Side-chain changes in a nanobody against an S1 RNA-binding domain

A glutamate stands out from a strand of the target, offering a negative charge beside a patch of small hydrophobic side chains. The target is an S1 RNA-binding domain-containing protein from Isosphaeraceae, possibly just one domain of it, and the binder is a nanobody. Every structure and outcome here is computed, with no experimental confirmation.

Target sequence: MSAIGGSEWPFGDRLSPAKAGEWVTVRTRLGVGQTVRGRVIARRPFGVFVDIGVGFPALLEVIQFEGARQRRYNFEEYPAVGDTITARVVAFNDPNRQVALTQLNPHSYLDPSE

Starting binder: QVQLVESGGGLVQAGGSLRLSCAASGSTSSISQMGWYRQAPGKERELVAAIYFGSVATYYADSVKGRFTISRDNAKNTVYLQMNSLKPEDTAVYYCAAKKILAFNFYWGQGTQVTVSS

Numbering runs sequentially along each chain, without an antibody scheme. The glutamate is target Glu61, which forms a salt bridge with Lys99 in the binder's CDR3 loop. The binder's CDR2 loop lies along target Pro45, Phe46 and Arg72 to Asn74. Each mutant is made from, and compared with, the best design so far.

1. Is Phe53Ser expected to increase the binder's affinity? No, a large decrease is expected. Phe53, in CDR2, only grazes target Val62 and Ile63, yet with serine the binder has no reliable modelled position. Such light contacts do not explain the loss, though the ring may help shape its own loop.

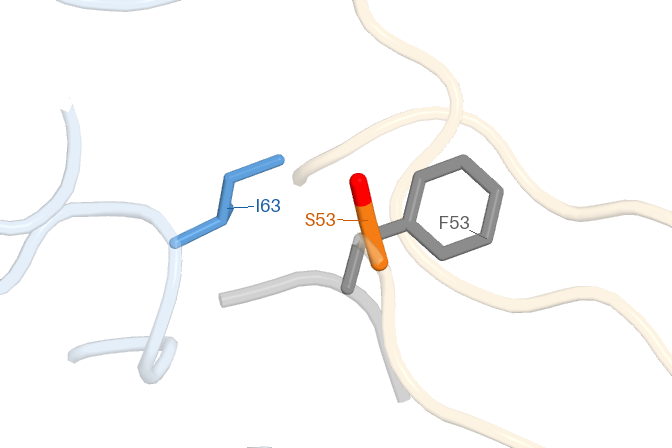
Phe53Ser is overlaid on the earlier pose near target Ile63, with the old side chain gray, the new one orange and target residues blue. These views use one predicted model apiece and draw its polar contacts as dashes; the text goes by what most predictions agree on, which may be fewer bonds.

2. Would Phe53Ser together with Leu102Ala hurt binding? Yes, it is predicted to hurt. Leu102, in CDR3, rests against target Ala91, Ala100 and Pro112, while its backbone hydrogen bonds to target Glu61 and Asn93. Alanine offers less hydrophobic surface, but Phe53Ser could account for the loss alone. With the mutant's placement uncertain, the contacts cannot say why the drop is milder than before.

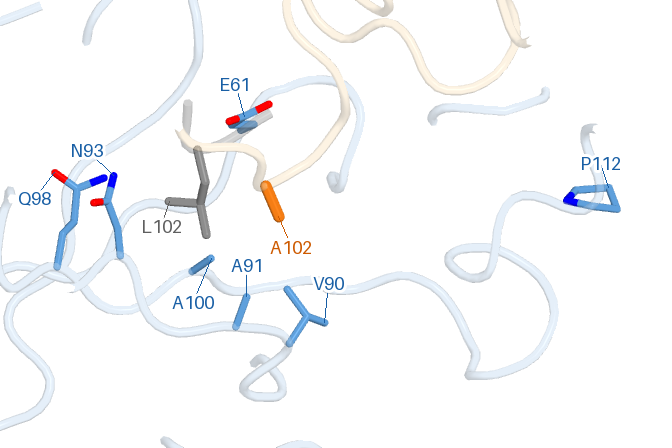
Leu102Ala is shown with target Glu61, Ala91, Asn93, Ala100 and Pro112.

3. Is it true that Gly54Val with Leu102Phe binds more poorly? Yes, far more poorly in the prediction, and no dependable arrangement emerges. Gly54, in CDR2, makes a backbone hydrogen bond with target Tyr73. Valine could restrict the loop shape that allows this bond, or phenylalanine could crowd the patch under Leu102; the pair does not separate these possibilities.

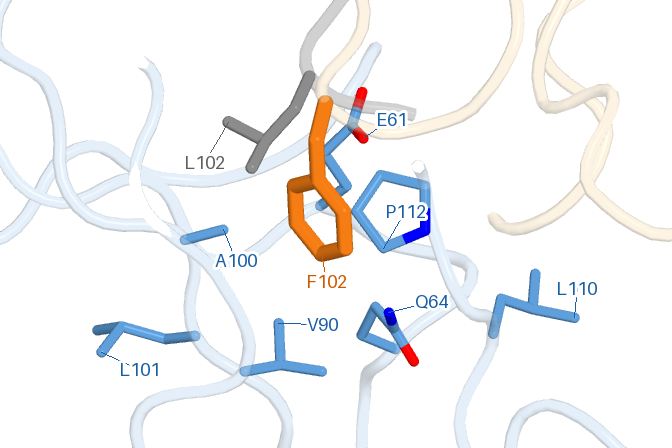
Leu102Phe is overlaid on the earlier pose near target Glu61, Val90, Ala100 and Pro112.

4. How does Ser55Met alter the interaction? The predicted interaction is greatly diminished. Ser55, in CDR2, sits against target Val62 and hydrogen bonds to target Tyr78 and the backbone of target Tyr73. Methionine is longer and has no hydroxyl, so it probably suits neither the space nor the polar partners. The mutant cannot be placed with confidence.

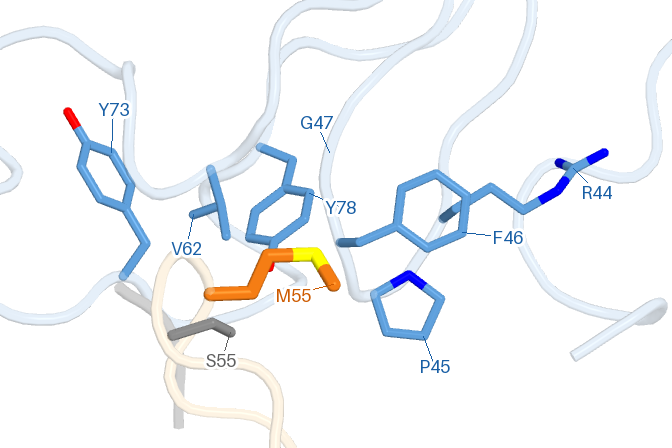
Ser55Met is overlaid on the earlier pose near target Val62, Tyr73 and Tyr78.

5. Is the Leu102Gly mutant a stronger binder? No, it is predicted to bind about as well. Glycine gives up the packing against target Ala91, Ala100 and Pro112 but keeps the backbone hydrogen bonds to target Glu61 and Asn93. This suggests that the leucine side chain is dispensable while the main chain stays in place. The starting binder remains the best design so far.

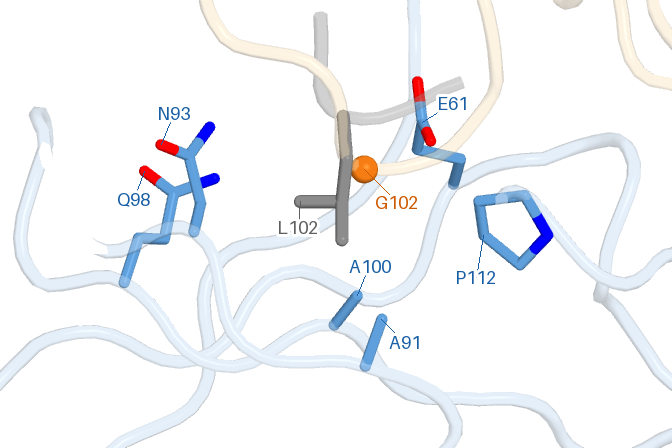
Leu102Gly is shown with target Glu61, Ala91, Asn93, Ala100 and Pro112.

6. What is the expected effect of Tyr59Val with Ile101His? They are expected to diminish binding sharply, leaving the binder's position unresolved. Tyr59, in CDR2, has no lasting contact with the target, whereas Ile101, in CDR3, lies against target Glu61, Ile63, Gln64, Leu110 and Pro112. A polar ring may fit that partly hydrophobic surface badly, although losing the tyrosine could also disturb the binder itself.

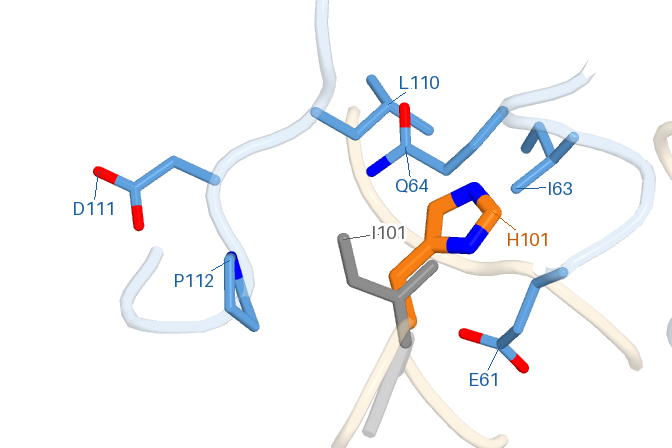
Ile101His is overlaid on the earlier pose near target Glu61, Ile63, Gln64, Leu110 and Pro112.

7. Are Ser27Asp and Ser32Lys together expected to raise affinity? No, a steep fall is expected, with no trustworthy model of the complex. Both lie in CDR1, where Ser27 makes no regular contact and Ser32 brushes target Glu61 and Ile63. Lysine looks complementary to the glutamate, but the binder's Lys99 already pairs with it. Crowding or repulsion there is plausible, though the aspartate may share the blame.

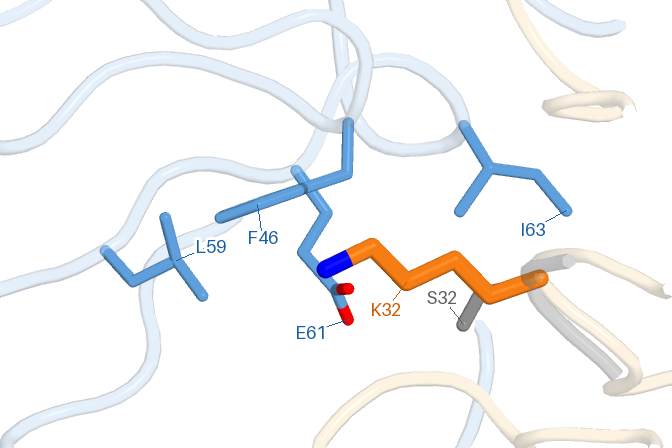
Ser32Lys is overlaid on the earlier pose near target Phe46, Leu59, Glu61 and Ile63.

8. Would Ser29Val with Tyr59Met hurt how the binder sticks? Yes, it is predicted to hurt badly. Ser29, in CDR1, just reaches target Leu110, and Tyr59 has no steady partner on the target, so contacts do not explain why the mutant lacks a clear placement. Both mutants that replace Tyr59 fare poorly, which hints at a structural role, but each carries another change.

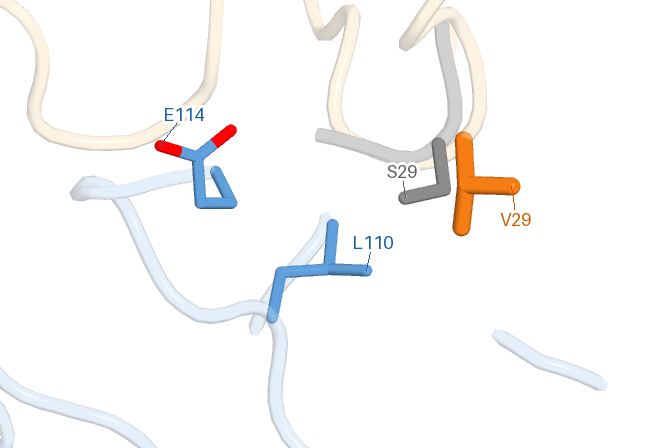
Ser29Val is overlaid on the earlier pose near target Leu110 and Glu114.

9. Does Gly54Gln with Ser55Met bind more poorly than the best design so far? Yes, much more poorly by prediction, and its position is uncertain. Long side chains replace the small CDR2 residues that hydrogen bond to target Tyr73 and Tyr78. Since Ser55Met is already very damaging alone, this says little about glutamine at position 54.

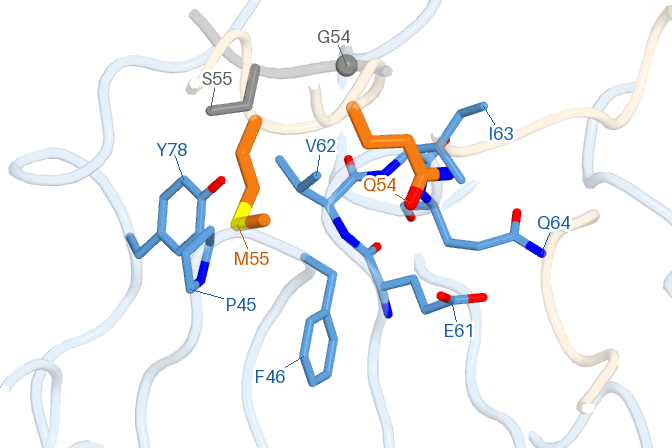
Gly54Gln and Ser55Met are overlaid on the earlier pose near target Phe46, Val62, Ile63 and Tyr78.

10. How do Phe53Leu and Gly54Ala alter the interaction? They weaken it greatly in the model, which finds no convincing arrangement. Leucine keeps a hydrophobic group where Phe53 skims target Val62 and Ile63, and alanine adds only a methyl beside the backbone bond to target Tyr73. The loop may need the aromatic ring, glycine's freedom to bend, or both.

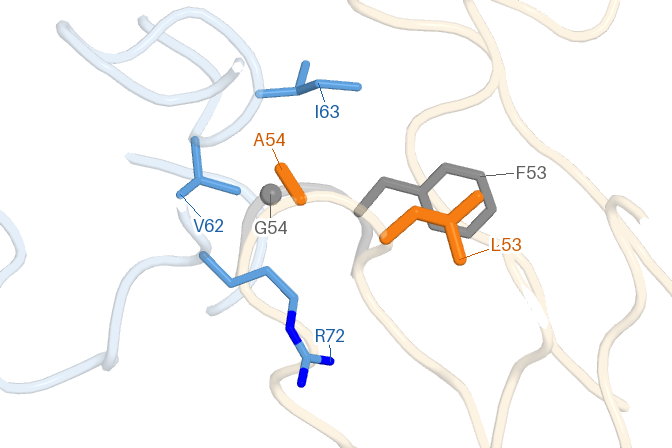
Phe53Leu and Gly54Ala are overlaid on the earlier pose near target Val62, Ile63 and Arg72.

11. Is the Ser55Ile mutant a stronger binder? No, it is predicted to be far weaker and has no settled position. Isoleucine might seem a good neighbour for target Val62, but it cannot supply serine's side-chain hydrogen bonding near target Tyr73 and Tyr78. As with methionine, the site appears to reject a larger, nonpolar group.

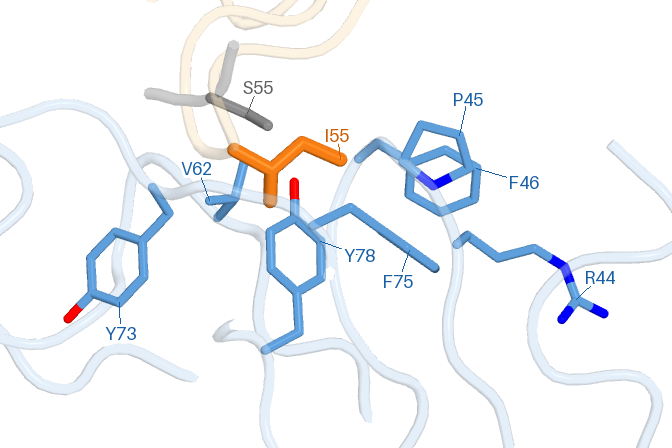
Ser55Ile is overlaid on the earlier pose near target Val62, Tyr73, Phe75 and Tyr78.

12. What should Tyr52Lys with Ser55Thr do to binding? They are expected to diminish it severely, and the modelled placement is unreliable. Tyr52, in CDR2, lies against target Pro45 and Phe46, whose rings suit an aromatic partner better than a flexible, charged one. Threonine keeps the hydroxyl of Ser55 but adds a methyl that may not fit. Either change could be responsible.

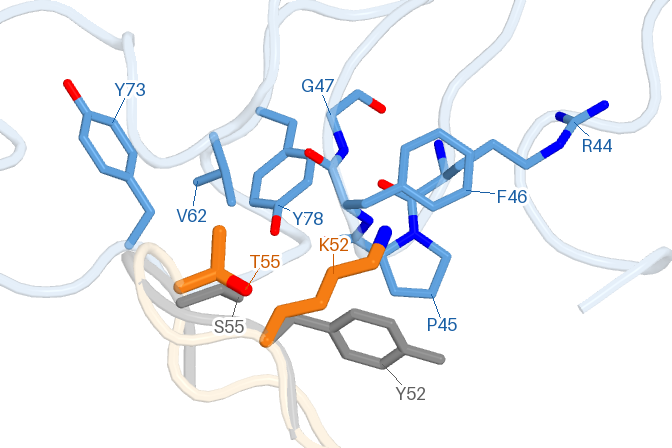
Tyr52Lys and Ser55Thr are overlaid on the earlier pose near target Pro45, Phe46, Tyr73 and Tyr78.

13. Are Val56Thr and Ile101Pro together expected to increase affinity? Yes, an increase is expected. In CDR2, Thr56 keeps valine's packing on target Arg72 and Asn74 and its backbone bond with target Tyr73, while adding a hydrogen bond to that tyrosine's backbone. Pro101 retains target Ile63 from isoleucine's broader footprint. Binder Ser32 now meets target Ile63, and binder Leu102 reaches target Val90 but loses its bond to target Asn93. Threonine's hydroxyl is a plausible source of the gain, though neither change is tested alone. Both carry forward.

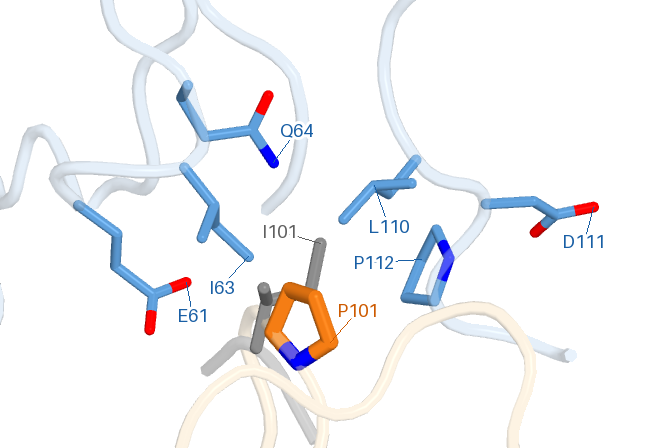
Ile101Pro is shown with target Glu61, Ile63, Gln64, Leu110 and Pro112.

14. Would Phe104Trp hurt binding? No, the prediction shows no real effect. At this CDR3 position, tryptophan leans on target Asn93 just as phenylalanine does. The larger ring seems to find room but no new partner, and the best design so far keeps Phe104.

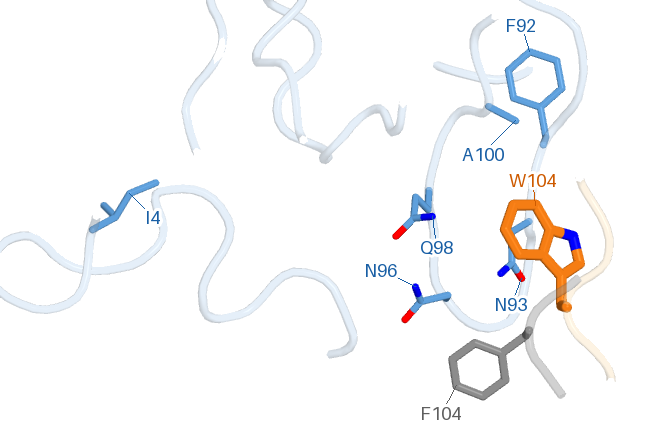
Phe104Trp is shown with target Phe92, Asn93 and Asn96.

15. Is it true that Leu102Val with Phe106Tyr binds more poorly? No, it is predicted to bind more strongly. Val102 keeps the backbone bond to target Glu61 and trades leucine's contact with target Val90 for packing on target Ala91, Ala100 and Pro112. Binder Ser55 also settles against target Tyr78. The shorter valine may seat the loop better, but an indirect effect of Tyr106 is possible, although neither residue at that CDR3 position steadily touches the target. Both changes are kept.

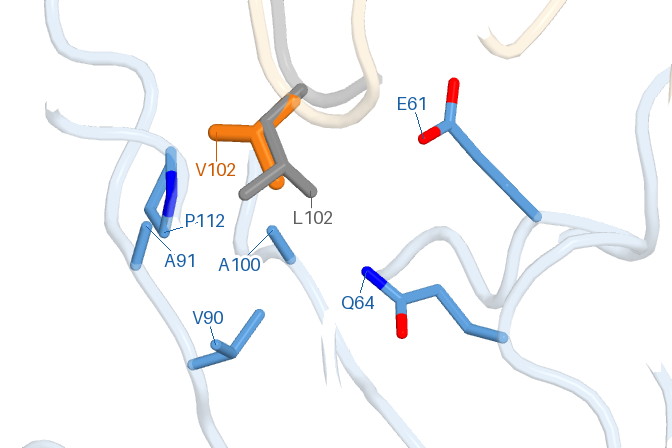
Leu102Val is shown with target Glu61, Val90, Ala91, Ala100 and Pro112.

16. How does Pro101Val alter the interaction? The predicted interaction is enhanced, and the change is kept. Proline at this stage rests on target Ile63 and Leu110, while valine only grazes target Glu61, Ile63 and Gln64. Binder Ser30 and Ser32 lose their packing on target Leu110 and Ile63, respectively. However, binder Val102 regains the backbone bond to target Asn93, and binder Phe104 meets target Asn96. Removing proline's backbone constraint may let CDR3 align better, outweighing the lost packing.

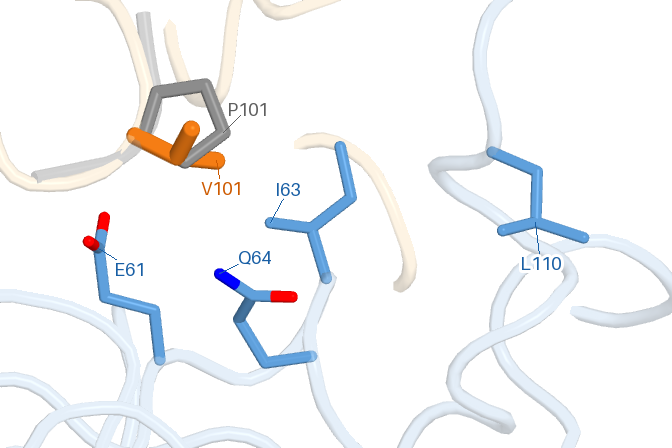
Pro101Val is shown with target Glu61, Ile63, Gln64 and Leu110.

This last mutant is the best design overall. It differs from the start by Val56Thr, Ile101Val, Leu102Val and Phe106Tyr, and is predicted to bind far better, with a confidently modelled interface.

Final binder: QVQLVESGGGLVQAGGSLRLSCAASGSTSSISQMGWYRQAPGKERELVAAIYFGSTATYYADSVKGRFTISRDNAKNTVYLQMNSLKPEDTAVYYCAAKKVVAFNYYWGQGTQVTVSS

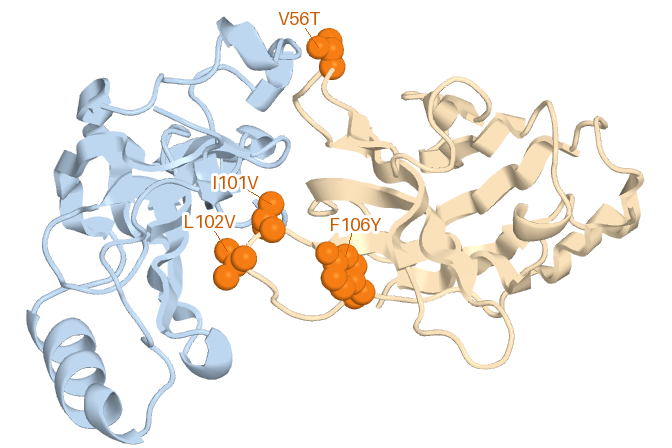
The whole final complex is shown with the target pale blue, the binder pale orange and the side chains that differ from the start as orange spheres.

The predictions favor a CDR2 that fits closely along the backbone of target Tyr73. In the binder, that means Gly54 for its backbone bond, a small hydroxyl-bearing Ser55 reaching target Tyr78, and Thr56, which in the final model also hydrogen bonds to target Asn74. Aromatic Tyr52 covers target Pro45 and Phe46, and Phe53 is worth keeping despite its light contact.

Around target Glu61, they favor the binder's Lys99 salt bridge, a hydrogen bond from Ser32, and compact valines at 101 and 102, with the backbone of 102 bonded to target Glu61 and Asn93. Either phenylalanine or tryptophan serves at binder position 104.

The clearest changes to avoid are serine at binder position 53 and large nonpolar residues at 55. Side chains at 54, rings in place of Ile101 or Leu102 that are aromatic, new charges in CDR1 or at 52, and replacement of Ser29 or Tyr59 also warrant caution, though their predicted losses all come from paired changes.